Interviewer: The target is an RNA-guided endonuclease InsQ/TnpB family protein from Acetobacter pasteurianus.

Target sequence: MKIQKAHVVRLYPSLTQEEFLCQIGGATRFLWNLALEQRQTWGQRHGLNRFSQSKELTQLRSEVDWLKACPSQVLQQVLSDLERAFRNFFARRAGFPKFRKKSRGDSFRFPDGKSALYERLTRNGGRLKLPKLGWVRFRGWRSIPGVIRNVTVRCDAGQWY

Starting binder: MEIKKALAYYEDDDGNERAAEVEVEVPKTDNPSLTHFIILAKARKKVIEKYGDDFRSLVKILD

Modelled complex:
Amino acid sequence: MKIQKAHVVRLYPSLTQEEFLCQIGGATRFLWNLALEQRQTWGQRHGLNRFSQSKELTQLRSEVDWLKACPSQVLQQVLSDLERAFRNFFARRAGFPKFRKKSRGDSFRFPDGKSALYERLTRNGGRLKLPKLGWVRFRGWRSIPGVIRNVTVRCDAGQWY
Amino acid sequence: MEIKKALAYYEDDDGNERAAEVEVEVPKTDNPSLTHFIILAKARKKVIEKYGDDFRSLVKILD
């Protein structure tokens, strides 16, 4: 049995990369709240789930510019995370999913589709290639065993991790 | 494209719930779920742009 370990690093995005990360944060929060509302209103009568909303996401992105610029795999992960939140609620492992607020900081995930590319550049830092962001510098890394499967990005007090 | 009206509920700076009527353009589709999704998205976007990013209330679609 293998134990997966999370490695936390600090990101040092360029100004342009930081602007895009902020846009992704806003888009993922927007989609989470939107999809939650649809399930609460329309979905109660018609039985929505992750697959229904996932299939419709392509058309939705073409109608809403805030979603069009965001990497589609990140948005699909939002819908997957919402489905998991509902499963946990119905299994009584968690409360009802809550709307997300900008003031609580944004968090989003690039899911496992292929191994993330990374390079060590210094003793404790390197760069990580992310979809539509290019190479993003990071520090606080000593070693990463094996393959990076997914990357979670969050903003905490104006810092990126 | 057709015009849809919606009533959006939001919370103002004092914590009071308020309502705003918004109009959105949506494409004609054969999928009611998708049409609903698009109406909600465009209505929520307009409310956020006008009243702030801290949108807290549900959107009611009008006839």

Designer: None of these binders has been made or tested; structures and binding effects alike are computed.

Interviewer: The first candidate has binder mutations P27F, S33D and L40F. Loop residue P27 touches target E63. In the helix, S33 hydrogen-bonds to target Q38 and E56, and L40 contacts target L34, E37 and Q38. Do they weaken or strengthen binding?

Designer: They greatly weaken predicted binding, leaving no reliable pose. Aspartate may repel target E56, or the rings may crowd the interface. We keep the start.

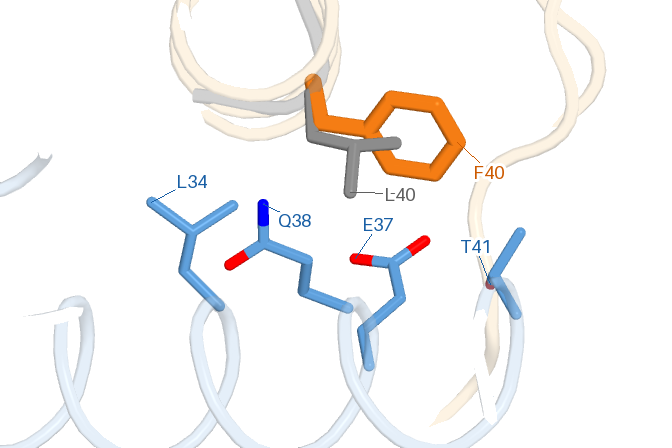
L40F near target L34, E37, Q38 and T41, with the old side chain gray, the new one orange and target residues blue. Only one of the repeated predictions is pictured each time, with dashes for its possible hydrogen bonds; the text counts only contacts that most of the models share.

Interviewer: Loop residue N31 hydrogen-bonds to target E56, as S33 does, and D53 forms a salt bridge with target R29. What's the verdict on N31D, S33I and D53T?

Designer: Unfavourable, with far weaker predicted binding. The placement is uncertain, but isoleucine lacks serine's hydroxyl, threonine lacks aspartate's charge, and D31 could repel target E56.

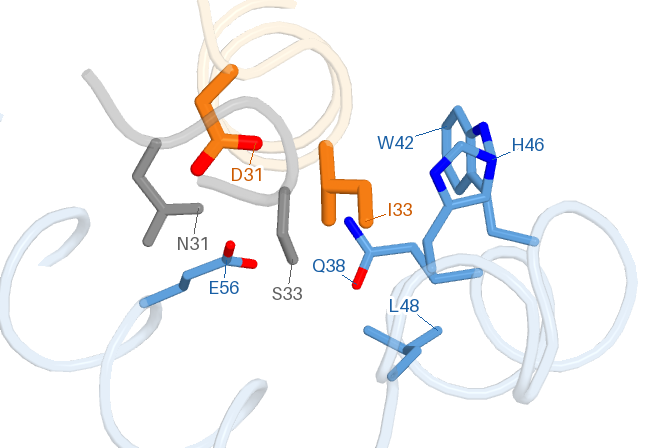
S33I and N31D near target Q38, W42 and E56.

Interviewer: In the binder's helix, L34 rests against target E56 and Q59, and E49 against target W66. What do L34A and E49T do to affinity?

Designer: They reduce it sharply in the prediction. A34 reaches only target E56, T49 has no lasting contact, and binder N31 loses its hydrogen bond. Shorter side chains probably seat the helix less well.

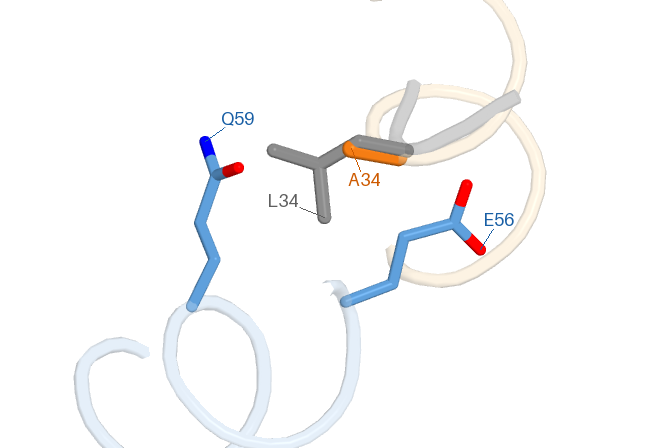
L34A beside target E56 and Q59.

Interviewer: Are N31R and R56A a gain or a loss? N31 bonds to target E56, while loop residue R56 sits near the like-charged target K101.

Designer: Seemingly a wash for predicted binding. R31 forms a salt bridge with target E56 but approaches target K55, and A56 touches target F99 and K101. One repulsion may replace another, and the start stays.

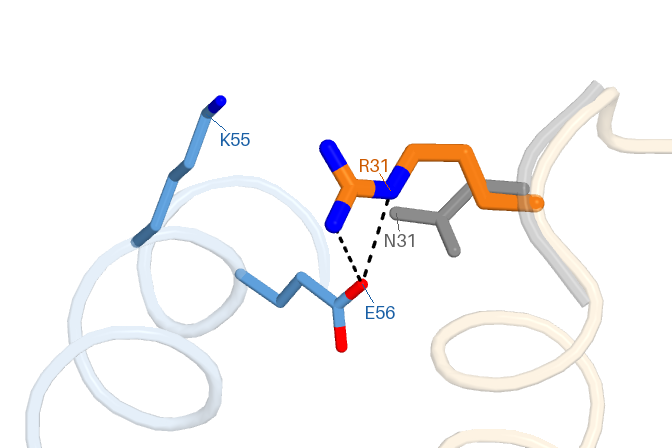
N31R with target K55 and E56.

Interviewer: Helix residue H36 lies against target Q38 and W42, loop residue D54 grazes target K101, and strand residue L58 contacts target E37 and F99. Do H36N, D54E and L58Y weaken or strengthen binding?

Designer: They strengthen predicted binding, making this the running best. N36 hydrogen-bonds to target Q38, and E54 to the backbone of target K102 and S103, while Y58 only brushes target E37. The added bonds plausibly help, though no mutation is isolated.

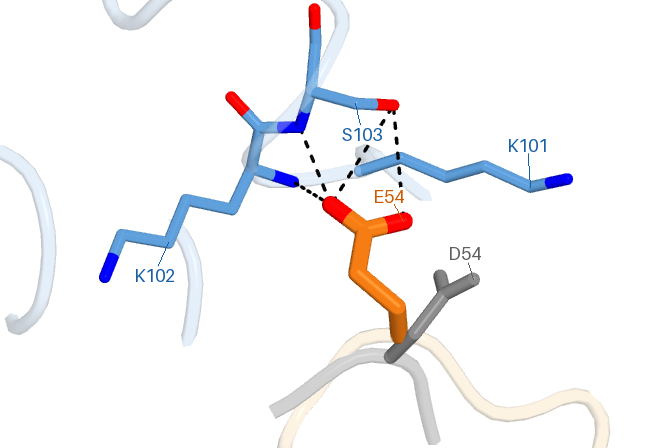
D54E beside target K101, K102 and S103.

Interviewer: E54 has those new bonds, R56 remains near target K101, and strand residue V59 makes a backbone hydrogen bond to target E37. What's the verdict on E54D, R56D and V59I?

Designer: Unfavourable, with weaker predicted binding, so none is kept. D54 and I59 preserve the bonds, and D56 skims target F99 and K101. D54 no longer nestles against target K102, but the contacts don't really explain the decline.

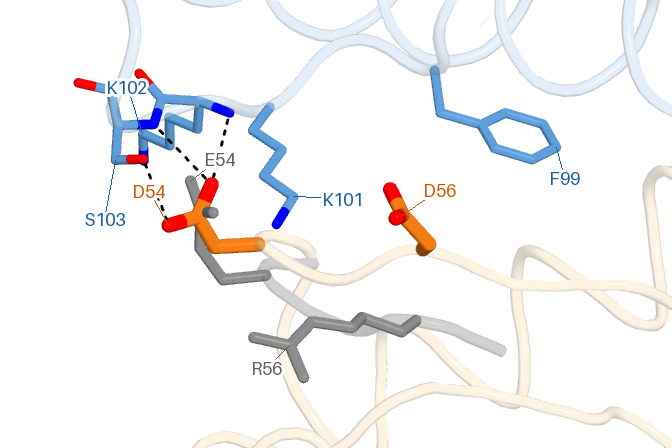
E54D and R56D near target F99, K101, K102 and S103.

Interviewer: P27 touches target E63, binder L34 contacts target E56 and Q59, and helix residue R44 forms a salt bridge with target E37. What do P27Q, L34A and R44I do to affinity?

Designer: They cut predicted affinity severely, and no dependable pose emerges. Losing the salt bridge could matter, as could L34A, now present in two much weaker candidates.

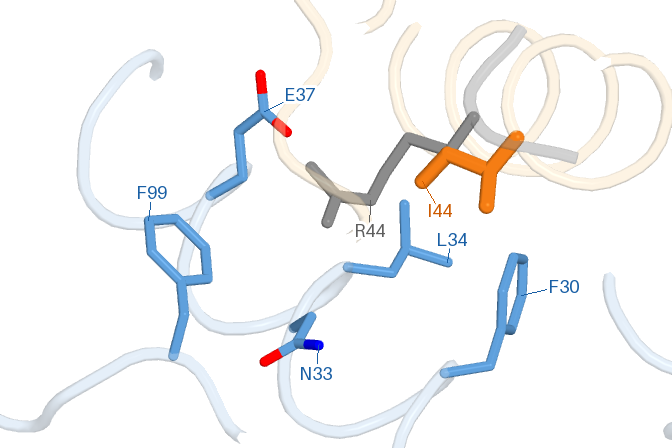
R44I among target F30, N33, L34 and E37.

Interviewer: S33 bonds to target Q38 and E56, and helix residue I38 leans on target E63. Are S33L and I38Q a gain or a loss?

Designer: Seemingly a large loss in predicted binding, without a trustworthy pose. Every S33 replacement so far accompanies this result, suggesting that its small hydroxyl-bearing side chain matters.

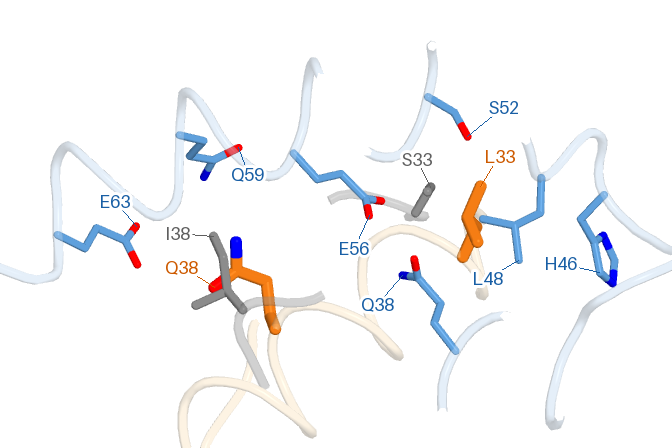
S33L and I38Q near target Q38, E56, Q59 and E63.

Interviewer: R56 is still near target K101, and strand residue S57 has no consistent contact. Do R56D and S57M weaken or strengthen binding?

Designer: They strengthen it in the model, giving a new running best. D56 contacts target F99, M57 brushes target E37 and F99, and binder Y58 now hydrogen-bonds to target Q40. Removing the repulsion may help, but R56D also appears in a weaker candidate, so context seems important.

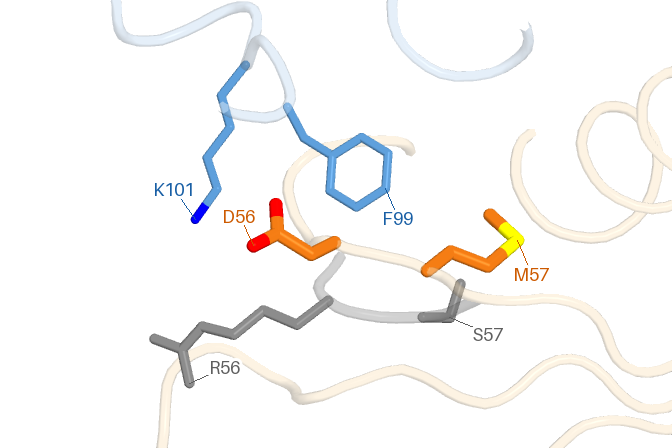
R56D and S57M beside target F99 and K101.

Interviewer: Helix residue A41 sits against target F30 and L34, E54 bonds to target K102 and S103, and M57 grazes target E37 and F99. What's the verdict on A41G, E54D and M57I?

Designer: Neutral. Predicted binding is about unchanged, and the running best stands. G41 makes only faint contact, D54 keeps the bonds, I57 resembles M57, and binder Y58 loses target E37 and Q40. Either acid apparently serves at binder position 54 here.

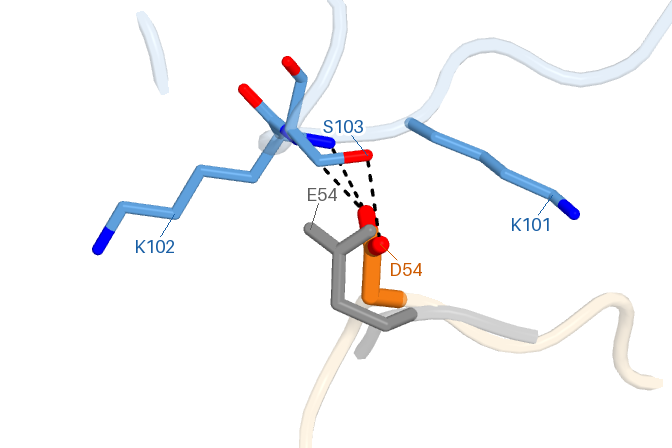
E54D with target K101, K102 and S103.

Interviewer: A41 contacts target F30 and L34, while Y58 touches target E37 and F99 and bonds to target Q40. What do A41G and Y58H do to affinity?

Designer: They leave predicted affinity roughly alone, and neither is kept. G41 again touches lightly, and H58 retains only target F99, so the tyrosine's hydrogen bond looks dispensable.

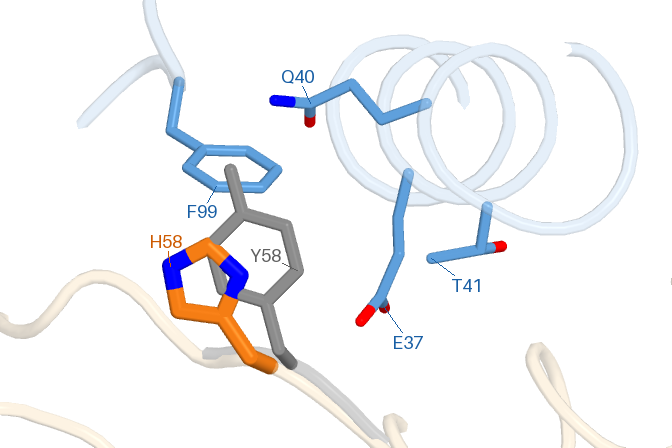
Y58H near target E37, Q40 and F99.

Interviewer: N31 bonds to target E56, helix residue P32 brushes target W42, and N36 bonds to target Q38. Are N31T, P32F and N36M a gain or a loss?

Designer: Seemingly a heavy loss, as modelled. F32 lies against target W42 and H46, and M36 against target W42, but both hydrogen bonds vanish, along with binder Y58's. Extra nonpolar contact apparently cannot compensate.

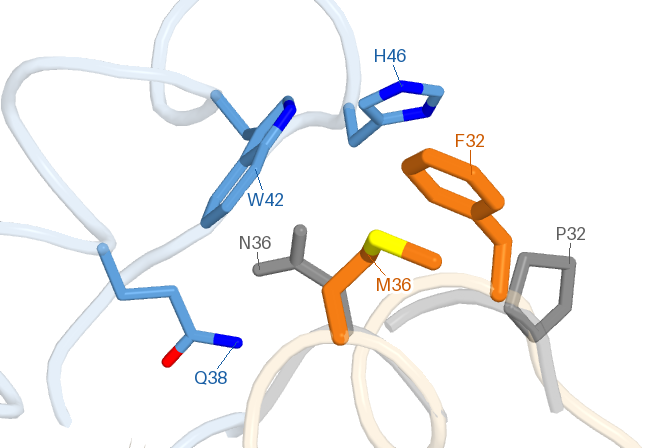
N36M and P32F near target Q38, W42 and H46.

Interviewer: N36 bonds to target Q38, M57 grazes target E37 and F99, and Y58 contacts both plus target Q40. Do N36H, M57S and Y58L weaken or strengthen binding?

Designer: They weaken predicted binding greatly. These starting residues retain some contact, but the bonds to target Q38 and Q40 disappear, as does binder E54's to target K102. Together, those losses may explain it.

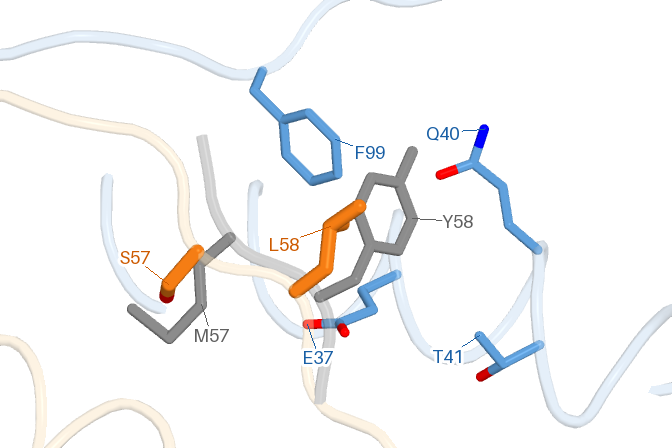
Y58L and M57S beside target E37, Q40 and F99.

Interviewer: Strand residue L7 makes no sustained target contact, I38 touches target E63, and V59 bonds through its backbone to target E37. What's the verdict on L7I, I38L and V59I?

Designer: Favourable: predicted binding improves, and this becomes the running best. I7 still lacks steady contact, L38 also reaches target L60, and I59 adds packing against target E37. A snugger fit is plausible, though V59I also features in an earlier decline.

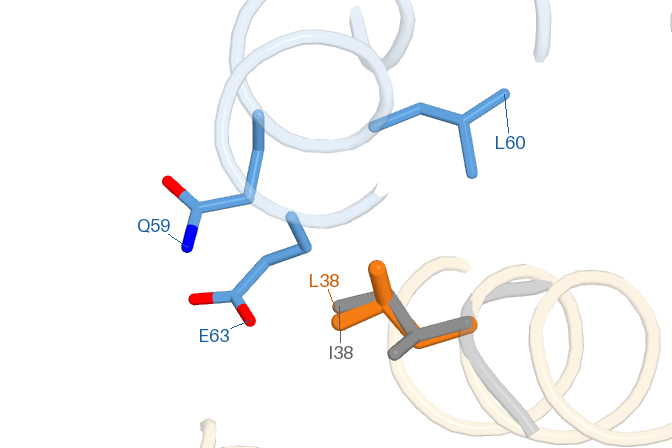
I38L beside target Q59, L60 and E63.

Interviewer: S33 bonds to target Q38 and E56, and A41 faces target F30 and L34. What do S33L and A41I do to affinity?

Designer: They lower predicted affinity drastically, with no credible pose. Leucine cannot replace serine's hydroxyl, and isoleucine may overfill a space that accommodates alanine or glycine.

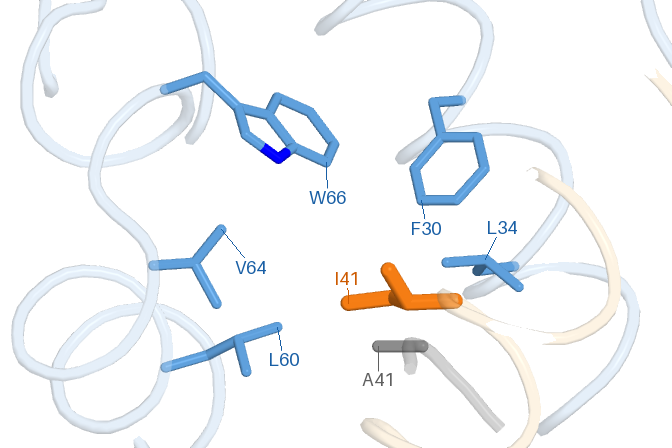
A41I among target F30, L34, L60, V64 and W66.

Interviewer: A41 contacts target F30 and L34, R44 pairs with target E37, and M57 skims target E37 and F99. Are A41G, R44H and M57I a gain or a loss?

Designer: Seemingly a major loss in computed binding. G41 touches lightly, I57 loses contact, and H44 offers target E37 a hydrogen bond instead of a salt bridge. The other two mutations appear together in a neutral candidate, so R44H is the likeliest cause.

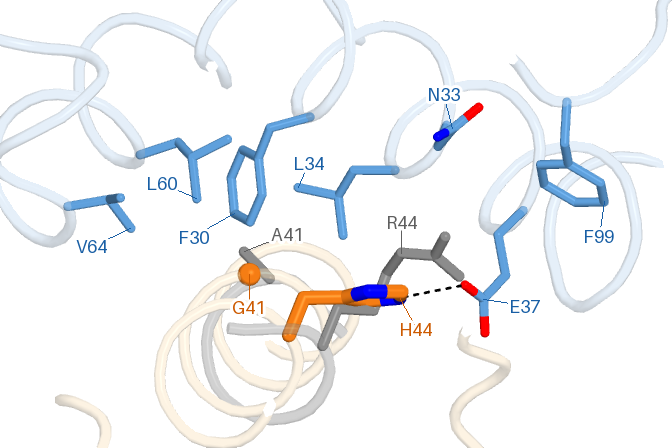
R44H and A41G near target F30, N33, L34 and E37.

Interviewer: Which design is best overall?

Designer: The one carrying L7I, H36N, I38L, D54E, R56D, S57M, L58Y and V59I. It has a confidently modelled interface and far better predicted binding than the start.

Final sequence: MEIKKAIAYYEDDDGNERAAEVEVEVPKTDNPSLTNFLILAKARKKVIEKYGDEFDMYIKILD

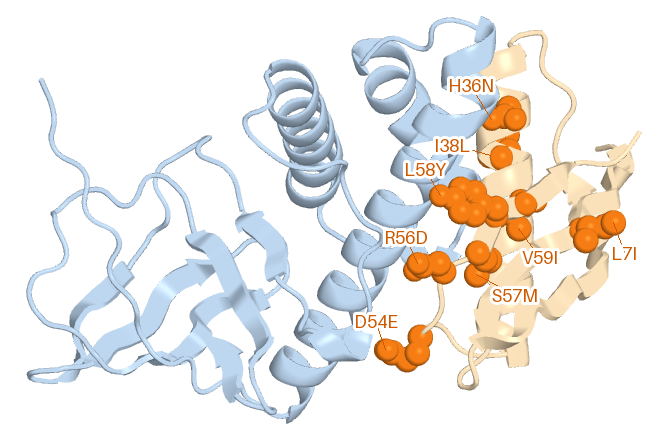
The final complex, target pale blue and binder pale orange, with changed side chains as orange spheres.

Interviewer: What does this target want from a binder?

Designer: The predictions favor a helix with a nonpolar face: binder F37, L38, a small residue at 41, and I48 covering target F30, L34, L60 and W66. Around it, they favor binder N31, S33 and N36 hydrogen-bonding to target E56 and Q38, with leucine at 34. Binder K42, R44 and K45 supply positive charge for target E63, E37 and D65.

Beyond the helix, they favor acids at binder 53, 54 and 56 near the target's basic residues, an aromatic at 58 against target F99, and isoleucine at 59 beside target E37. They disfavor replacing binder S33 or R44, shortening binder L34, and adding bulk at 41, though all that evidence comes from combined mutations.